The chemical problem at this site is to satisfy two kinds of surface at once: a strand whose backbone offers hydrogen bonds, and neighbouring helices whose hydrophobic side chains need cover, all bordered by polar loops. The target is the fungal Septum-promoting GTP-binding protein 1, and the binder is an 82-residue minibinder. Every structure and binding effect described here is inferred by computation, not observed.

Target sequence: MLPLVCNDAVAILFMFDLTRKSTLNSIKEWYRQARGFNKTAIPFLVGTKYDQFVGFSHDEQEEITRQAKRFSKAMKAPLIFCSTSHSINVQKIFKVVLSKAFDLKCTIPEITETGEPLLIYLDTQS

Starting binder: QKDVSITFIIPKDDPDFNIQFYIDEDTGQPRLSINGKDIPLDNDNLVYYVEIDPDNLSFKFRLKDGTIIEFRFVILEEEEEQ

Predicted starting complex, target first:
Amino acid sequence: MLPLVCNDAVAILFMFDLTRKSTLNSIKEWYRQARGFNKTAIPFLVGTKYDQFVGFSHDEQEEITRQAKRFSKAMKAPLIFCSTSHSINVQKIFKVVLSKAFDLKCTIPEITETGEPLLIYLDTQS
Amino acid sequence: QKDVSITFIIPKDDPDFNIQFYIDEDTGQPRLSINGKDIPLDNDNLVYYVEIDPDNLSFKFRLKDGTIIEFRFVILEEEEEQ
Repeated sequence: MLPLVCNDAVAILFMFDLTRKSTLNSIKEWYRQARGFNKTAIPFLVGTKYDQFVGFSHDEQEEITRQAKRFSKAMKAPLIFCSTSHSINVQKIFKVVLSKAFDLKCTIPEITETGEPLLIYLDTQS
Repeated sequence: QKDVSITFIIPKDDPDFNIQFYIDEDTGQPRLSINGKDIPLDNDNLVYYVEIDPDNLSFKFRLKDGTIIEFRFVILEEEEEQ
């Protein structure tokens, strides 16, 4: 299943639901499987439903954000929180992905503050 | 012309992406709508056409340099324990 859809991709976005921590917990295994079939694709870690996530307690938001940042660092992947229903960071996902895939300069300002819809992509390269 | 693909791996029970492509009647620029919200594609390097395949949750567009980019969306069925 995953091997066929990932084998020729130049970028792979690993989506999780910010309101369902189990979807974030699953990212490590999906990343491992995808990397086994595609060693060159640029990975992206994207959390959805940010509009609902802002309603979580501060402690819940901080825990999930910390785990997402840890995975982003381990994967060397940009980290983006978004909401498709409220148009938060959706266009920016496409712009960042295309700029990374084609090695173009991206001028979109990062959003790095806790409690904001994260958009972190500059420090993921090594 | 080079075909390039970008794959989105989406967890089970995330909302379906309702993707629509249209031309803005006022500006003549292509527009992408996801879940009823417009995402402007009016930058210098994007989109002369879009091919949409709703059965396979994919779409293609052409950059100004002739490159074809395919976006694929894969929804995981049983990715989590109960």

Each step mutates the binder and compares it with the reference, the best design so far, which is initially the starting binder.

Q: Step 1 makes S5N, P11R and R72I. Binder Ser5 hydrogen-bonds to target Asp8 and Val10, loop residue Pro11 rests on target Met15, Phe16 and Thr23, and Arg72 bonds to the target's Val5 backbone and Asp8. Does predicted binding improve?

A: No, it worsens, and the reference stays. Asn5 adds backbone pairing with target Ala11, but Arg11 trades Met15 and Phe16 for Trp30, and Ile72 merely touches Val5. Losing the Arg72 salt bridge or the proline's fit may be responsible.

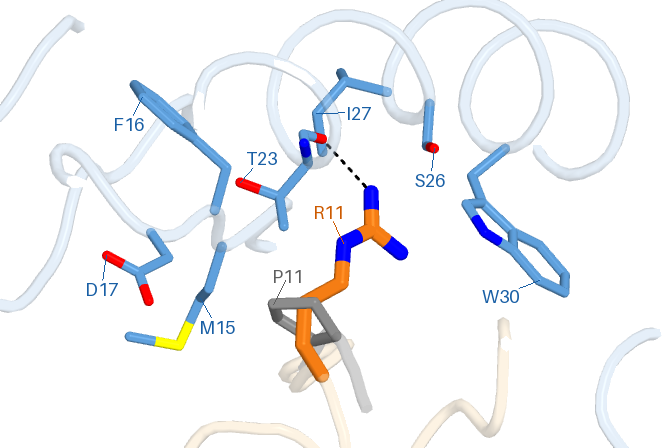
P11R near target Met15, Phe16, Thr23 and Trp30, with the old side chain gray, the new one orange and target residues blue. Throughout, dashed lines are the polar contacts of just the one model drawn; only those that persist from model to model count as bonds in the text.

Q: Step 2 makes I69L, where a strand isoleucine meets target helix residues Leu98 and Phe102. Would you expect a stronger or weaker binder?

A: Stronger, by prediction, so this becomes the reference. Leucine touches the same partners, while binder Ser5 and Thr67 lose contacts. The contacts do not explain the gain, though leucine's branching may fit better.

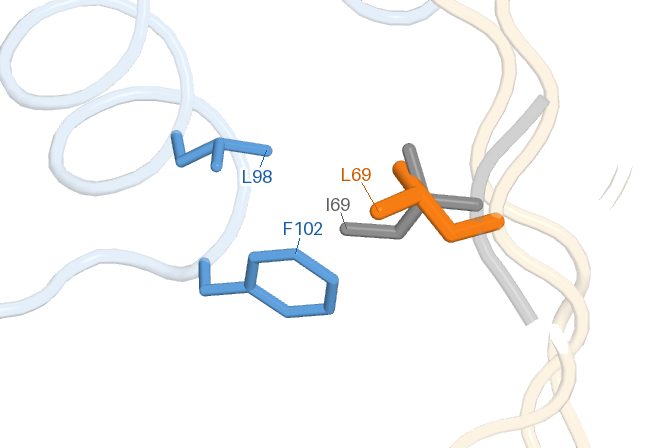
I69L beside target Leu98 and Phe102.

Q: Step 3 makes F17L, L32Q, K37E and L69M. Binder Phe17 touches target Met15 and Thr84, Leu32 touches Phe94, Lys37 grazes Ser87, and Leu69 covers Leu98 and Phe102. Is modelled binding better or worse?

A: Worse, and all are dropped. Glu37 hydrogen-bonds to Ser87 and Met69 keeps its partners, but Leu17 loses Met15, and Gln32 puts a polar amide against Phe94. Either of those last two could be costly.

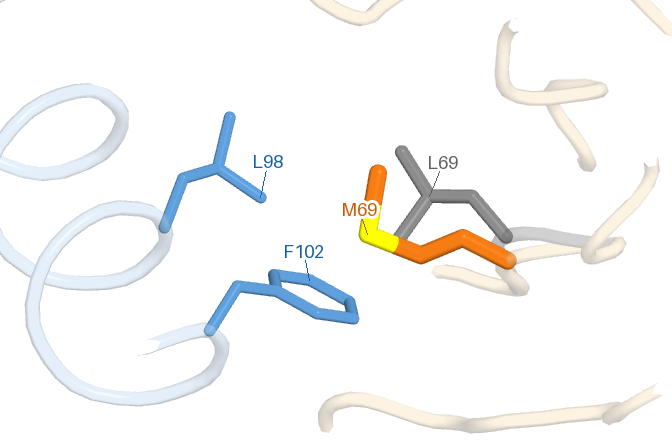
L69M beside target Leu98 and Phe102.

Q: Step 4 makes P11Q, replacing the proline against target Met15, Phe16 and Thr23. True or false: predicted binding strengthens.

A: False; it is essentially unchanged, and proline stays. Gln11 loses Phe16 but hydrogen-bonds to the backbone of Met15 and Thr23, plausibly an even trade.

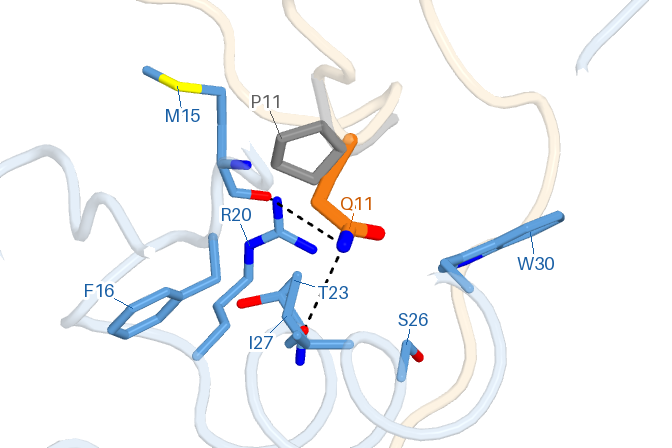
P11Q near target Met15, Phe16 and Thr23.

Q: Step 5 makes F17H, changing the loop ring that touches target Met15 and Thr84. Does the modelled binder hold on as well?

A: No, less well, so the reference stands. His17 has no stable target contact, and nearby binder Lys12 and Asp14 lose hydrogen bonds. A smaller, more polar ring probably anchors this loop poorly.

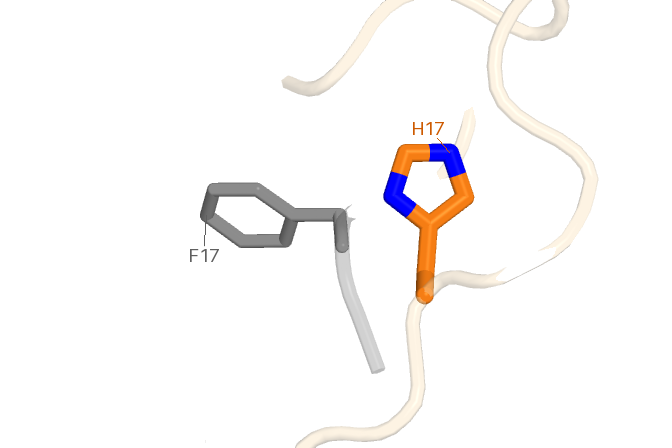
F17H with the old binder laid onto the new pose and no target residue close enough to draw.

Q: Step 6 makes S5N, F17W and N43L. Binder Ser5 pairs with the target's Val10 backbone, Phe17 touches Met15 and Thr84, and loop residue Asn43 has no lasting contact. Is the binder predicted to stick better?

A: Yes, and all three enter the reference. Asn5 touches Asp8 and Ala9 and extends the pairing to Ala11, Trp17 keeps the old ring's partners, and Leu43 brushes Leu98. Binder Arg72 also regains its salt bridge to target Asp8. Longer pairing and a broader ring may help, but this step cannot apportion credit.

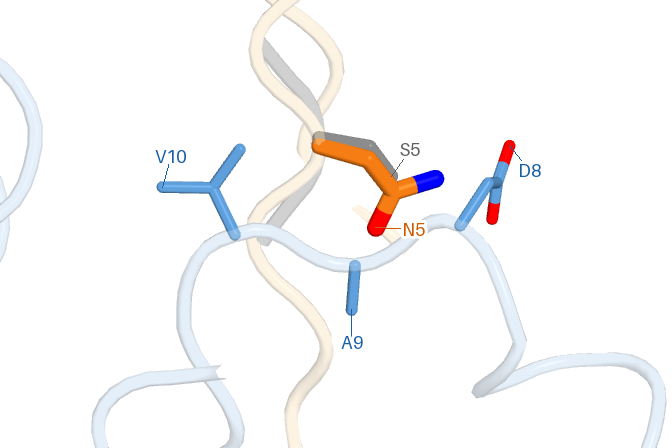
S5N beside target Asp8, Ala9 and Val10.

Q: Step 7 makes D42E, lengthening a loop residue that forms a salt bridge with target Lys95. Is the computed result stronger or weaker?

A: Neither; it is comparable, and aspartate stays. Glu42 keeps the bridge and also leans on Lys95, suggesting that either acid serves.

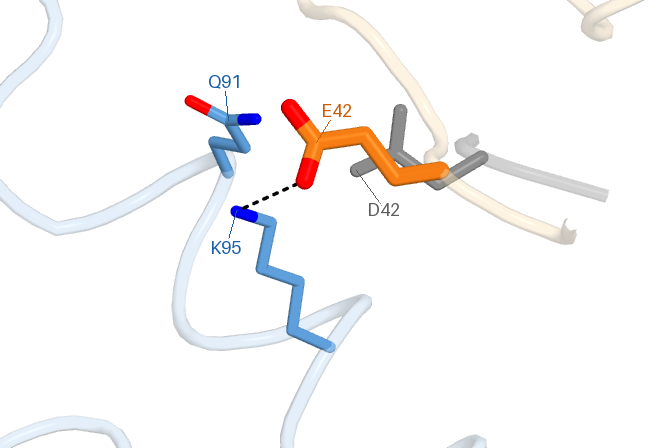
D42E near target Gln91 and Lys95.

Q: Step 8 makes F8M, L41G and V74P. Binder Phe8 sits against target Leu13, Met15 and Phe94, Leu41 touches Phe94, and Val74 touches Leu2. Does this leave predicted binding better or worse?

A: Far worse, and the reference is kept. The binder cannot be placed reliably, so new contacts are unknown. Plausibly, methionine and glycine reduce cover around Phe94, while proline removes a backbone hydrogen-bond donor from a strand.

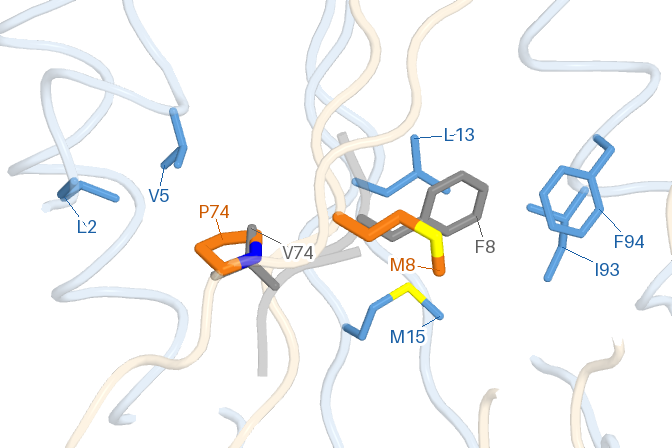
F8M and V74P with target Leu2, Val5, Leu13, Met15 and Phe94.

Q: Step 9 makes E77P at a loop position with no persistent target contact. True or false: modelled binding strengthens.

A: False; it barely changes, and the mutation is not kept. Pro77 reaches target Leu2, but this peripheral contact seems to add little.

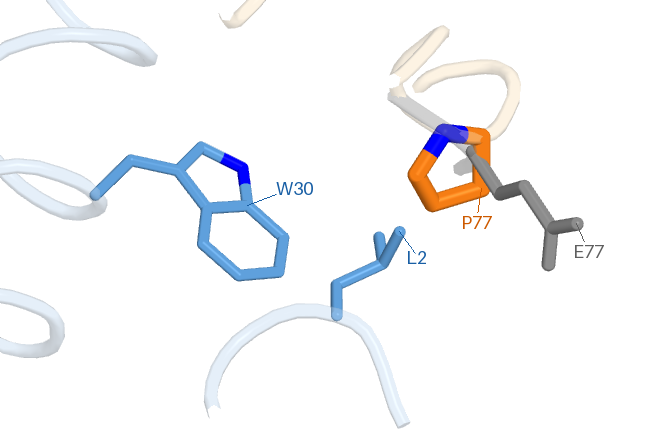
E77P near target Leu2 and Trp30.

Q: Step 10 makes T7V, D14S, S58I and E79V. Binder Thr7 pairs with the backbone of target Ala11 and Leu13, Asp14 hydrogen-bonds to Thr48, and Ser58 and Glu79 lack steady contacts. Is the variant expected to hold on as well?

A: Yes, and even better, making it the reference. Val7 keeps the pairing and adds Ala9, Ser14 grazes Arg20, Val79 grazes Trp30, and Ile58 makes no lasting contact. Binder Asp16, Asn35 and Lys37 gain contacts too. Valine's hydrophobicity may suit the strand, but no mutation is isolated.

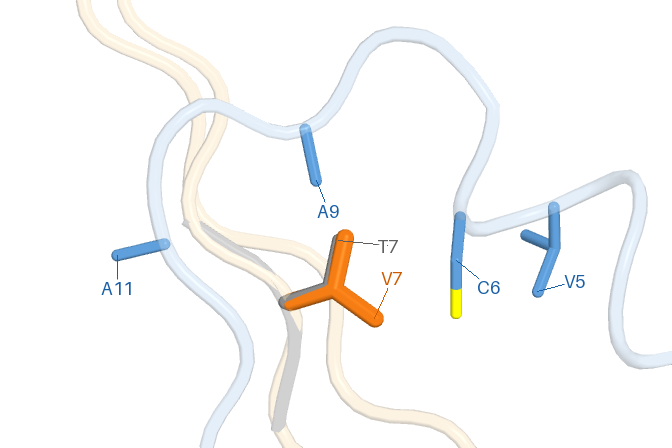
T7V among target Val5, Cys6, Ala9 and Ala11.

Q: Step 11 makes K37S, shortening the loop lysine that lies against target Ser85. Does predicted binding improve?

A: No, it declines, so lysine stays. Ser37 hydrogen-bonds to target Ser87, but binder Ile39, Pro40 and Asp42 lose links to target Val90, Gln91 and Lys95, respectively. The loop may shift at its neighbours' expense.

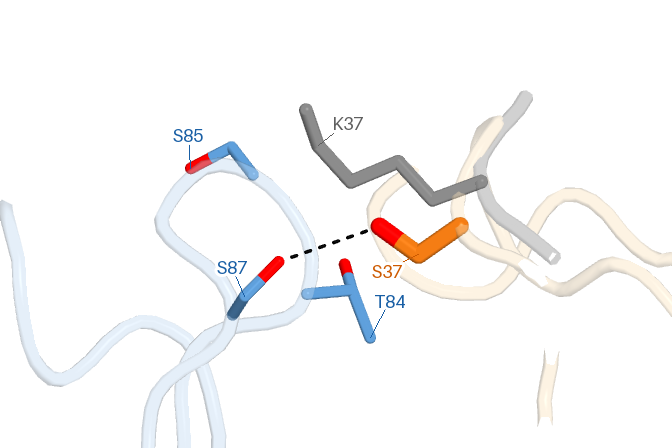
K37S beside target Thr84, Ser85 and Ser87.

Q: Step 12 makes W17F, I19V and Y48K. Binder Trp17 now touches target Met15, Thr48 and Thr84, while strand residues Ile19 and Tyr48 have no stable target contact. Would you predict stronger or weaker binding?

A: Weaker in the model, and none is kept. Phe17 loses Thr48, while Val19 and Lys48 still make no stable contact. The smaller ring is a suspect, though the others could disturb the binder's fold.

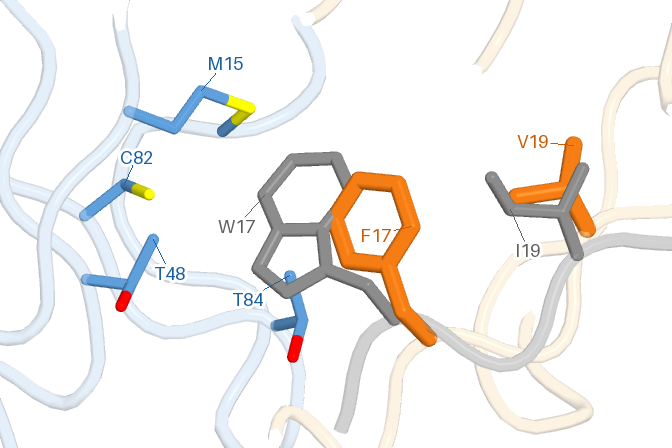
W17F and I19V with target Met15, Thr48 and Thr84.

Q: Step 13 makes K2R, P11Q and W17F. Binder Lys2 skims target Ala101, Pro11 rests on Met15, Phe16 and Thr23, and Trp17 spans Met15, Thr48 and Thr84. Is computed binding better or worse?

A: Worse, leaving the reference unchanged. Arg2 has no lasting contact, Gln11 repeats its backbone hydrogen bonds and touches Trp30, and Phe17 retains only Thr84. Since P11Q alone is neutral in step 4, suspicion again falls on W17F.

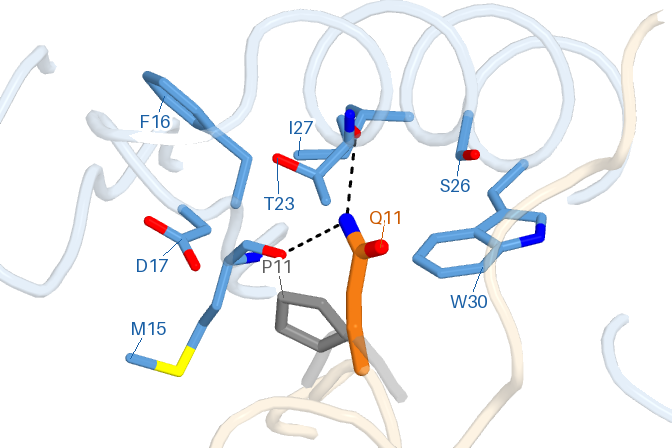
P11Q near target Met15, Phe16, Thr23 and Trp30.

Q: Step 14 makes W17F alone, replacing the ring against target Met15, Thr48 and Thr84. True or false: predicted binding strengthens.

A: False; it weakens, so tryptophan stays. Phe17 misses Thr48, and binder Asp16, Asn35 and Lys37 lose packing contacts. This isolates tryptophan's advantage, which probably comes from filling more of the space.

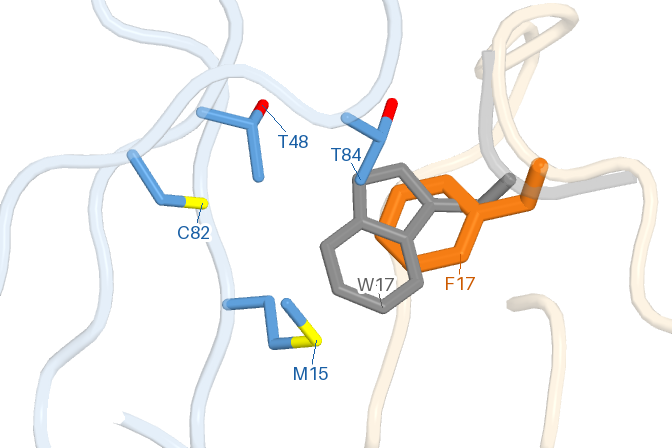
W17F among target Met15, Thr48, Cys82 and Thr84.

Q: Step 15 makes P11Q, I34V and D42E. Binder Pro11 touches target Met15, Phe16 and Thr23, strand residue Ile34 touches Thr84 and Phe94, and Asp42 pairs with Lys95. Does the modelled binder hold on as well?

A: No, less well, and all are dropped. Gln11 again swaps Phe16 for hydrogen bonds, Glu42 adds a bond to Gln91, and Val34 loses Phe94. With the other two individually neutral on earlier references, I34V is the likeliest cause.

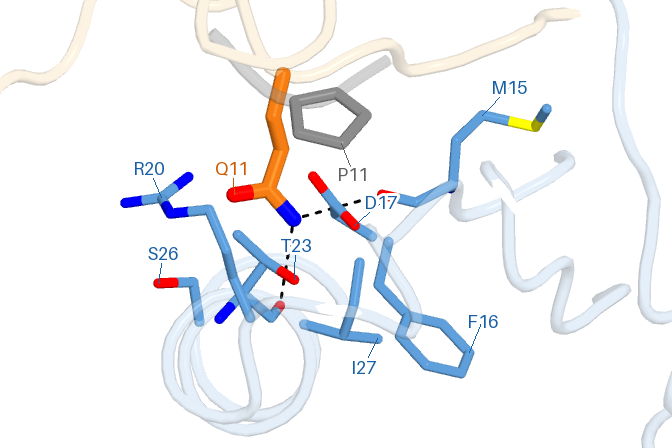
P11Q near target Met15, Phe16, Arg20 and Thr23.

Q: Step 16 makes L32V, where a strand leucine rests on target Phe94. Is the binder predicted to stick better?

A: No, predicted binding worsens, and leucine stays. Val32 has no steady target contact, and binder Phe71 loses target Leu98. Valine is probably too short, whereas the glutamine of step 3 reaches Phe94 but is polar.

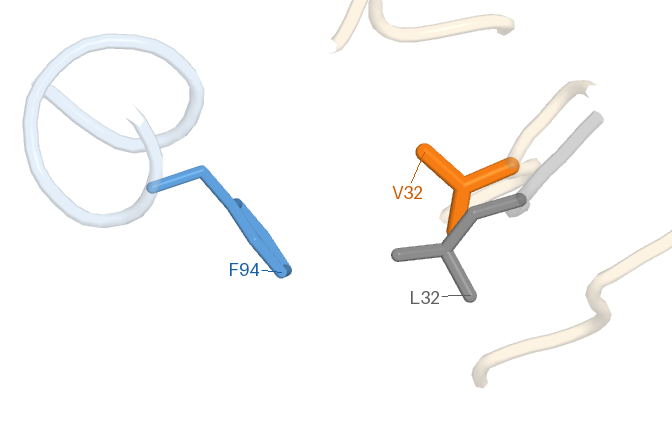
L32V beside target Phe94.

The best design overall is the reference from step 10, carrying S5N, T7V, D14S, F17W, N43L, S58I, I69L and E79V. It ranks far above the start in predicted binding, with a confidently modelled interface.

Final binder: QKDVNIVFIIPKDSPDWNIQFYIDEDTGQPRLSINGKDIPLDLDNLVYYVEIDPDNLIFKFRLKDGTILEFRFVILEEVEEQ

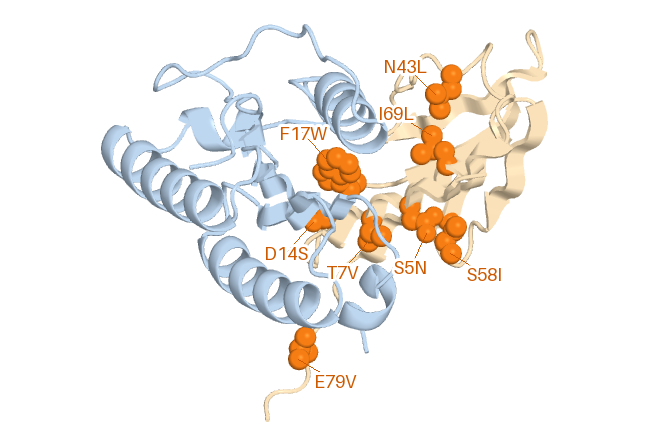
The whole final complex, with the target pale blue, the binder pale orange and side chains that differ from the start as orange spheres.

The predictions favor a binder strand that pairs through positions 5, 7 and 9 with the target backbone from Val10 to Met15. They favor ample hydrophobic cover for target Phe94, supplied by binder Phe8, Leu32, Ile34, Ile39, Leu41, Phe71 and Phe73, and leucine at 69 against target Leu98 and Phe102. At binder position 17, tryptophan is preferred for spanning target Met15, Thr48 and Thr84.

Around the rim, the models prefer lysine over serine at binder position 37, while proline or glutamine at 11 and either acid at 42 fare similarly when changed singly. They disfavor smaller or more polar side chains at 17 and around target Phe94 and, less certainly, proline at strand position 74. A new hydrogen bond at the edge is not predicted to be worth the loss of established packing.